# Side-chain swaps in a minibinder against a DUF4265 domain-containing protein

The binder covers a surface of a Pseudomonadota DUF4265 domain-containing protein where a helix bearing acidic and aliphatic side chains lies beside strands with exposed aromatic residues and the end of the chain. Every structure and binding outcome here is computed, and none comes from measurement.

Target sequence: MEKIFFKLNVVDDYPPVSMESVWSERLDSGLFRIGNIPFYTKDASLGDAVSAEVGVDGELIFKEVVVPGENSTFRIVVFDDGVNQIQKILEALVEVGCTWEGMGERFYSFNVPGDVDLDNVLVLLDKYVQANWLDYEYGMIRQ

Starting binder, 75 residues: MEEKSIEELFEIFLEKILKFKEENPEERKLANRLLVALFDVYRILKGYEKMIPRDKIEEKIEMLENFLDRYVRKQ

This is the structural model for those sequences.
Amino acid sequence: MEKIFFKLNVVDDYPPVSMESVWSERLDSGLFRIGNIPFYTKDASLGDAVSAEVGVDGELIFKEVVVPGENSTFRIVVFDDGVNQIQKILEALVEVGCTWEGMGERFYSFNVPGDVDLDNVLVLLDKYVQANWLDYEYGMIRQ
Amino acid sequence: MEEKSIEELFEIFLEKILKFKEENPEERKLANRLLVALFDVYRILKGYEKMIPRDKIEEKIEMLENFLDRYVRKQ
């Protein structure tokens, strides 16, 4: 397992960090398959095969996606009105076919497999946005 | 003058885009870009709290209007 570091474009203090590391599997080709759901980068999704360059401290710095996968990524931030609904939100998105990873209590990144229609996800997210439970943003969209 | 509500316009666009997507599977990526733009514009116009900047709303509206002109109204 190798960490790939992504440089982030910080605008108006978001994302709150300038770098994100993501676990990967080194492939026989020398590329790296992204092995977890990114939280901030918009450059790659879970399952993408990427190239990286060795940085000055020996870290692997993301260069480009060489073989795109079929997964898309989105993230949610859960507001005060949605905190007691988090389990319901997560279960509903899993039911439509997403998987997720969490950061803290209120920040979640979701993987949308290529065989899960994006419209099913968007309709569900809009329902929760209208309830003021959350807002969302996209990472890399592959569909 | 007669004007549709934001909610009515949203439902009209959503219905048209989903029908376009069903009828044109080879245009799936375009249909998905239109859906993303529709939901982004809707959230911005409704004043919902959001994680995305508002600085590109005109581009998203233009994309939706071009969809209507090229893929709906030519019928």

The binder's first helix meets target D117 and D119, its second helix runs along the target helix and a neighboring strand, and the following loop lies across the strands. Each trial alters the best design so far, the incumbent, and is compared with it. Swaps carry forward only when their variant becomes the incumbent.

## The helical face

Trial 1 tests V36F in the second helix. Taken on its own, the swap appears to strongly disfavor predicted binding. The valine rests against target Y138, whereas the variant cannot be placed reliably on the target. A phenyl ring may be too bulky for the space the valine fills.

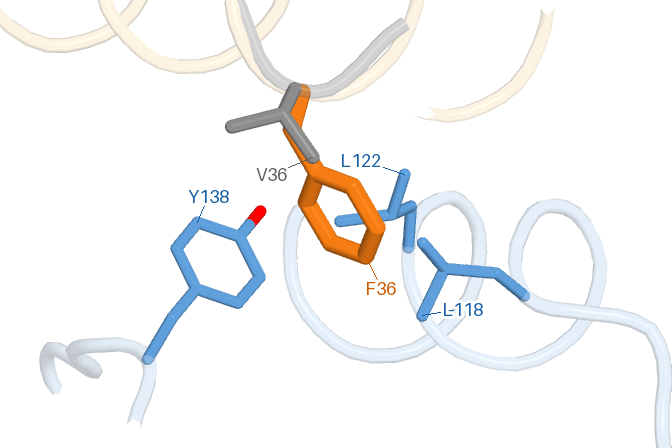
V36F overlaid on the incumbent's pose, with the old side chain gray, the new one orange, and target L118, L122 and Y138 blue. In every panel, a dashed line is a polar contact in that particular model; the discussion ignores those that don't recur across predictions.

Trial 2 makes K29G in the same helix. In our computational screen, it is predicted to weaken binding greatly. The lysine lies against target Q143, and with glycine no dependable complex emerges. Glycine both removes the side chain and tends to loosen helices, so the cost may lie in the backbone.

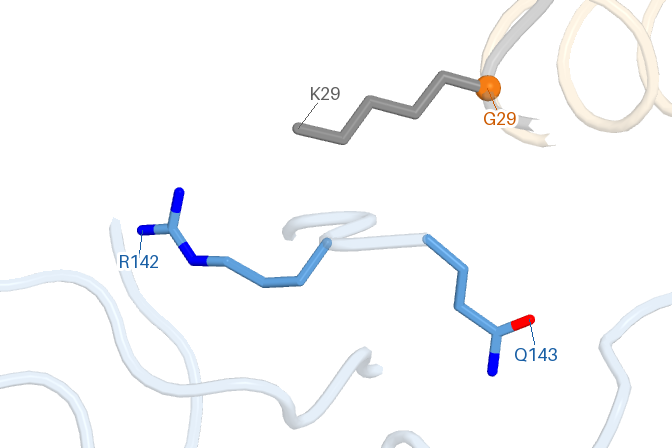
K29G overlaid on the incumbent's pose, near target R142 and Q143.

For the R43V variant of trial 3, the predicted strength of binding shrinks sharply. From the second helix, the arginine forms a salt bridge with target D135, contacts target V129 and Y136, and hydrogen-bonds to that tyrosine's backbone and side chain. The variant's placement is uncertain, plausibly because valine has neither the reach nor the polar groups for this network.

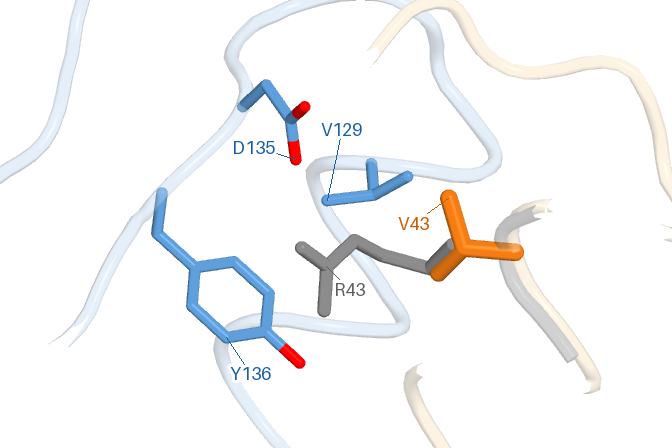
R43V overlaid on the incumbent's pose, near target V129, D135 and Y136.

Trial 4 tests K21H in the first helix. For modelled binding to the target, the swap is very harmful. The lysine forms salt bridges with target D117 and D119, while the variant has no well-defined bound position. Histidine is shorter and mostly uncharged at neutral pH, which probably suits this acidic patch poorly.

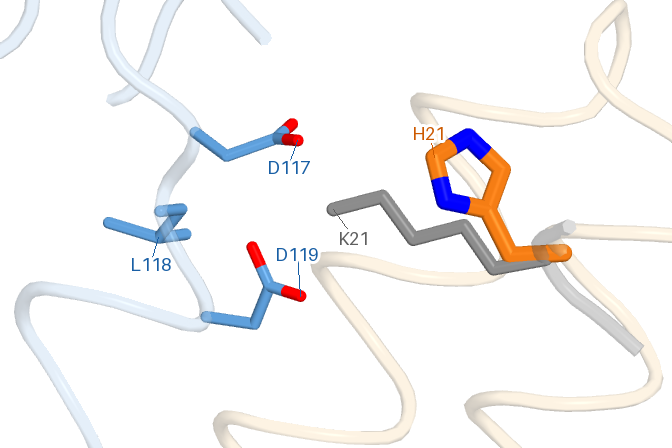
K21H overlaid on the incumbent's pose, near target D117, L118 and D119.

Taken on its own in trial 5, L35M appears to heavily disfavor predicted binding. The second-helix leucine sits against target D119, and the methionine complex is too uncertain to assign contacts. A flexible chain may fit less well than a branched one, but the contacts do not explain so large an effect.

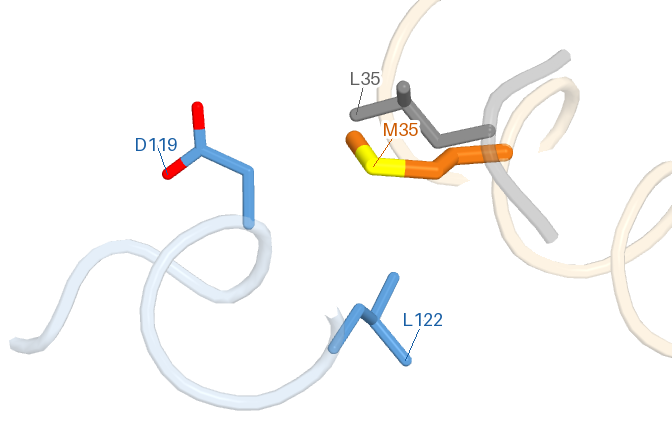
L35M with target D119 and L122.

Trial 6 combines K21I in the first helix with E49K in the loop. In our screen, the pair is predicted to weaken binding severely. Isoleucine cannot keep the salt bridges to target D117 and D119, and lysine reverses the charge of a residue touching target F79. No reliable arrangement results, and the effects of the two swaps cannot be separated.

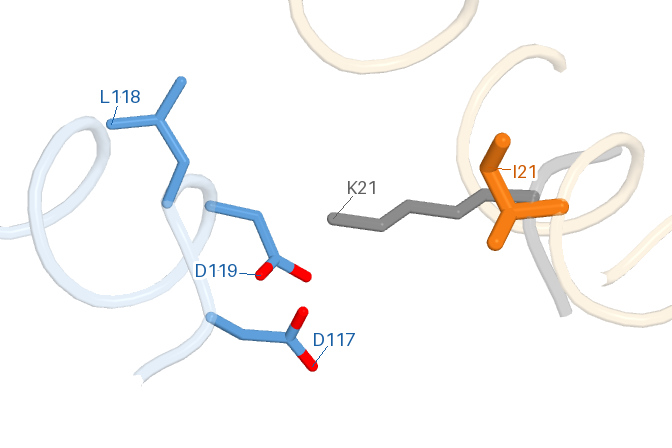
K21I overlaid on the incumbent's pose, near target D117, L118 and D119.

## The loop and the second helix

For the R54Y variant of trial 7, the computed strength of binding grows, and it becomes the incumbent. Neither arginine nor tyrosine at this loop position holds a lasting contact with the target. Elsewhere, binder K21 loses its salt bridge to target D117, and binder K29 leaves target Q143. The contacts do not explain the gain, though a change in loop conformation is possible.

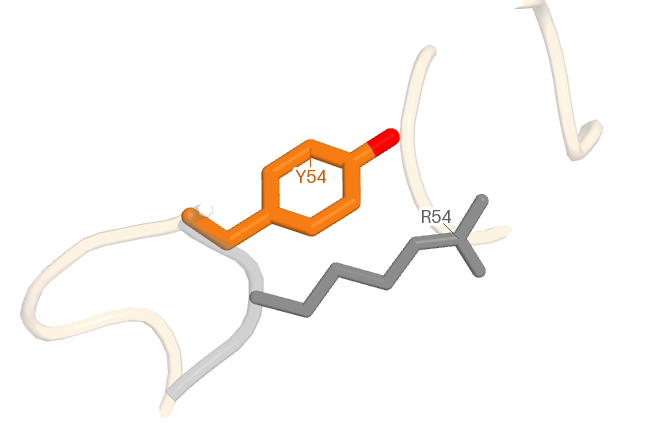
R54Y, with no target residue near enough to draw.

Trial 8 makes F39V in the second helix. For binding to the target, it is expected to be very harmful. The ring lies across L122, V123 and D126 of the target helix, and the variant has no trustworthy placement. Valine is probably too small to cover this partly hydrophobic patch.

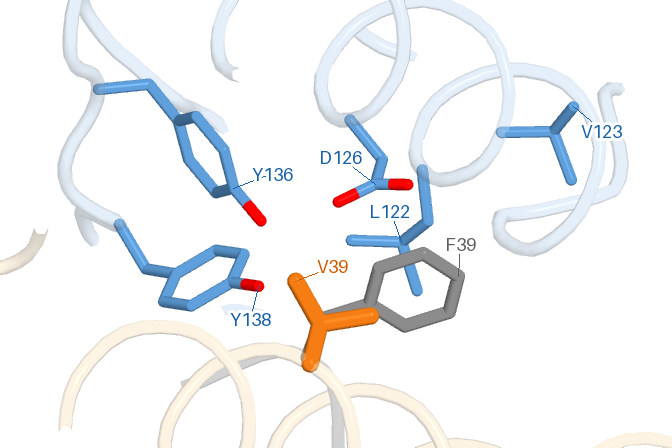
F39V overlaid on the incumbent's pose, near target L122, V123, D126, Y136 and Y138.

Taken on its own in trial 9, N32L appears to strongly disfavor modelled binding. The second-helix asparagine touches target L118 and Q143 and hydrogen-bonds to the latter's backbone. Leucine is similar in size but cannot form that bond, which may be why the bound arrangement becomes uncertain.

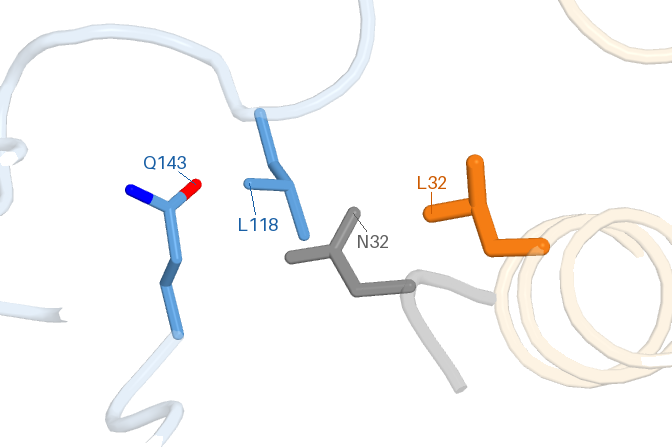
N32L overlaid on the incumbent's pose, near target L118 and Q143.

Trial 10 tests E49L in the loop. In our screen, it is predicted to weaken binding. The glutamate leans on target F79, whereas leucine only grazes target D135. Binder K50 gains a backbone hydrogen bond to target D135, which apparently does not compensate.

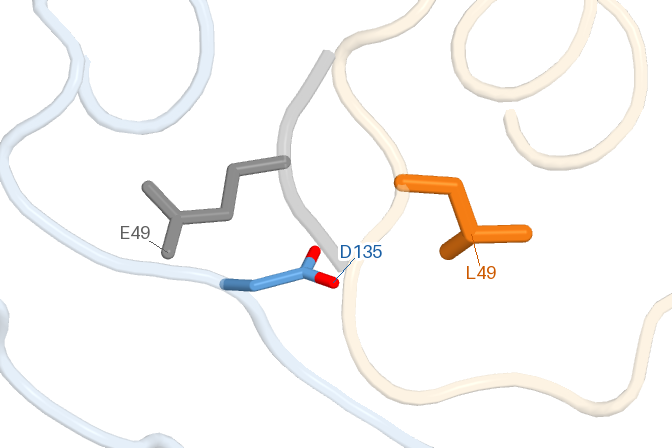
E49L near target D135, with the incumbent overlaid on the variant's pose.

For the E49V variant of trial 11, the predicted strength of binding shrinks greatly. Valine keeps the contact with target F79, although binder M51 loses target F107. Touching F79 is therefore not enough. Both hydrophobic replacements fare worse than glutamate, suggesting that this loop position prefers a polar or charged side chain.

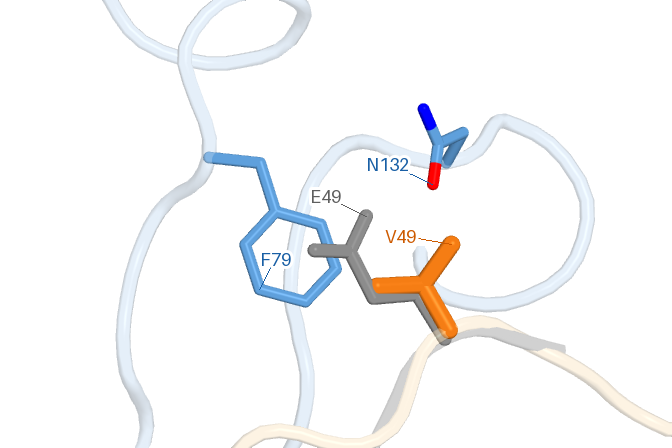
E49V with target F79 and N132.

## The helices beside the target's aspartates

Trial 12 pairs F10N in the first helix with R28T in the second. For predicted binding, the combination is very harmful. The phenylalanine only brushes target D126, while the arginine forms a salt bridge with target D117 and a hydrogen bond with target Q143. The variant cannot be positioned with confidence. Losing the arginine's reach and charge could be responsible, as could disturbing the binder's own packing at F10, but neither swap is tested alone.

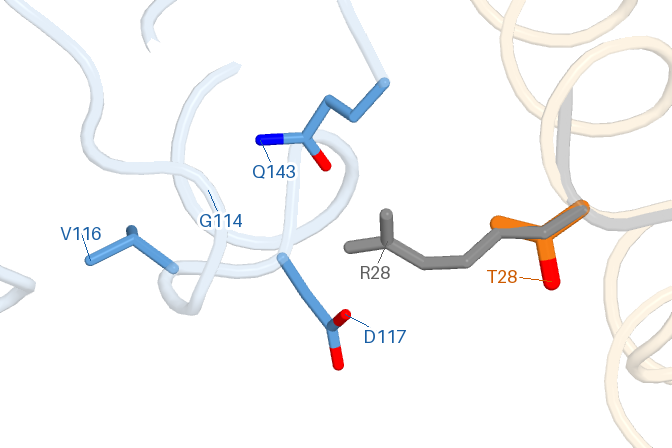
R28T overlaid on the incumbent's pose, near target G114, V116, D117 and Q143.

Taken on its own in trial 13, L18P appears to heavily disfavor computed binding. The leucine rests on target D119, and the variant yields no dependable complex. Proline lacks the backbone amide hydrogen that a helix relies on, so it likely distorts the first helix.

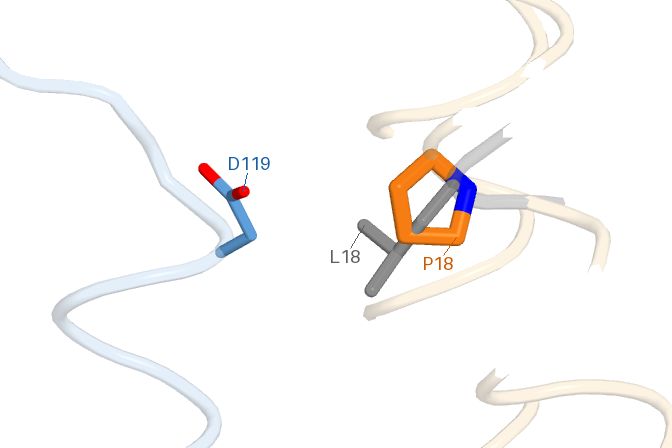
L18P overlaid on the incumbent's pose, near target D119.

## The loop across the target's strands

Trial 14 makes P53H in the loop. In our screen, it is predicted to weaken binding sharply. Proline sits against target D12, while histidine only skims target V11 and Y14. Binder R28 also loses its salt bridge to target D117, and binder L35 and F39 lose target D119 and V123, respectively. Proline's rigidity may help seat both the loop and the preceding helix.

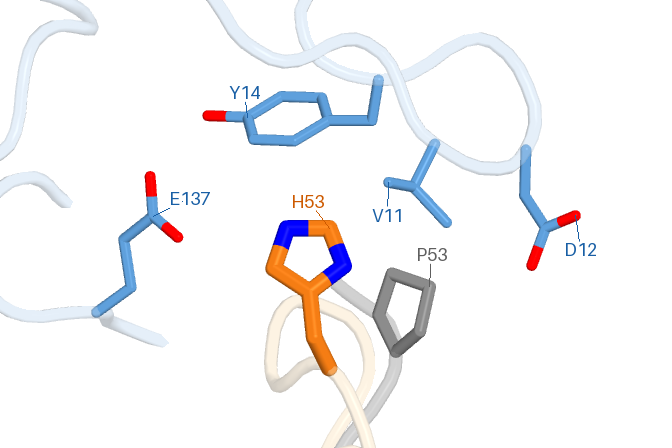
P53H with target V11, D12, Y14 and E137.

For the M51A variant of trial 15, the predicted strength of binding grows, and the swap joins R54Y in the incumbent. The loop methionine contacts target Y14, V77, F107, D135 and E137. Alanine contacts target V77, F79 and D135 and keeps the backbone hydrogen bond to D135.

Binder E49 gains a hydrogen bond to target N132, binder I52 reaches target V77, and binder K21 regains its bridge to target D117. Meanwhile, binder L18 and L35 leave target D119, and binder F39 leaves target V123. The smaller side chain may let the loop settle more closely onto the strands.

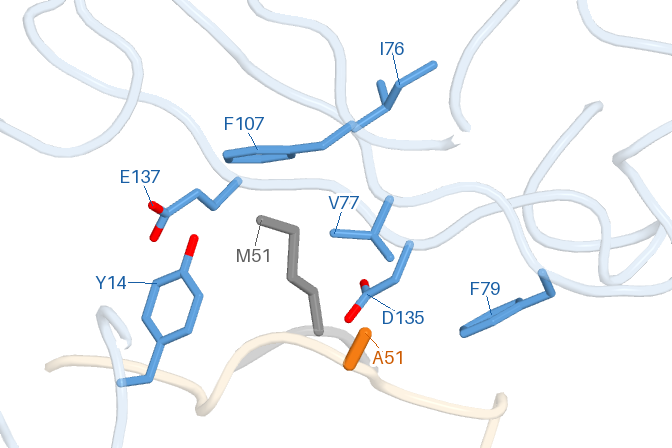
M51A with target Y14, V77, F79, F107, D135 and E137.

Trial 16 combines Y48A and I52F in the loop. For modelled binding to the target, the pair is beneficial, and both swaps enter the incumbent. The tyrosine lies against target V129 and Q130, whereas alanine scarcely reaches V129. Phenylalanine keeps the isoleucine's contacts with target Y14, V77, Y136 and E137 and its backbone hydrogen bond to D135, and adds packing against target R75, I76, F107 and D135.

Binder L18 and F39 recover target D119 and V123, binder Y42 meets target D126, and binder D55 loses a salt bridge to target K42. The ring's broader coverage is a plausible source of the gain, but neither swap can be credited alone.

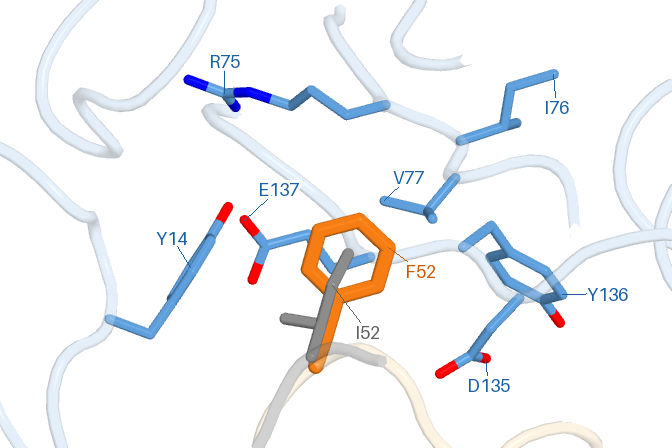
I52F with target Y14, R75, I76, V77, D135, Y136 and E137.

## The whole interface

The best design carries Y48A, M51A, I52F and R54Y. Its interface is modelled with confidence, and it is predicted to bind far better than the starting design.

Final binder: MEEKSIEELFEIFLEKILKFKEENPEERKLANRLLVALFDVYRILKGAEKAFPYDKIEEKIEMLENFLDRYVRKQ

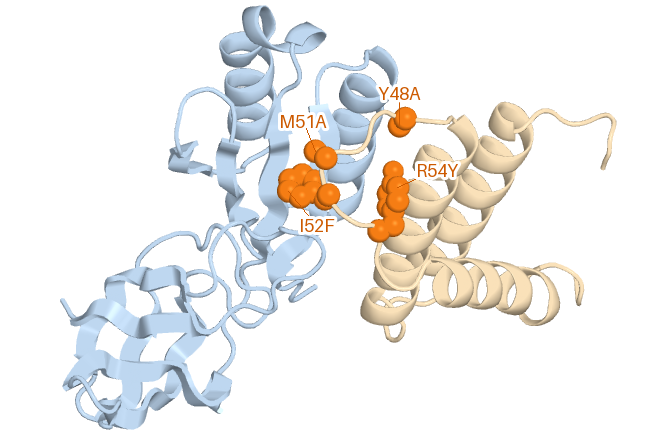
The final complex, with the target pale blue, the binder pale orange, and side chains that differ from the start as orange spheres.

The predictions favor a helical face that matches the target's mixed chemistry. Lysine at binder position 21 pairs with target D117 and D119, asparagine at 32 hydrogen-bonds to target Q143 alongside binder R28, and arginine at 43 engages target D135 and Y136. Between them, a compact valine at 36 suits target Y138, and a large aromatic ring at 39 covers target L122, V123 and D126.

In the binder's loop, the predictions favor glutamate at 49, a small residue at 51 and proline at 53, with the backbone at 51 and 52 hydrogen-bonded to target D135. Phenylalanine at 52 is favored together with alanine at 48, and tyrosine at 54 is favored without a lasting target contact.

They argue against glycine at binder position 29 or proline at 18 within the helices, methionine at 35, extra bulk at 36, a small side chain at 39, and aliphatic replacements for the polar residues at 32, 43 and 49.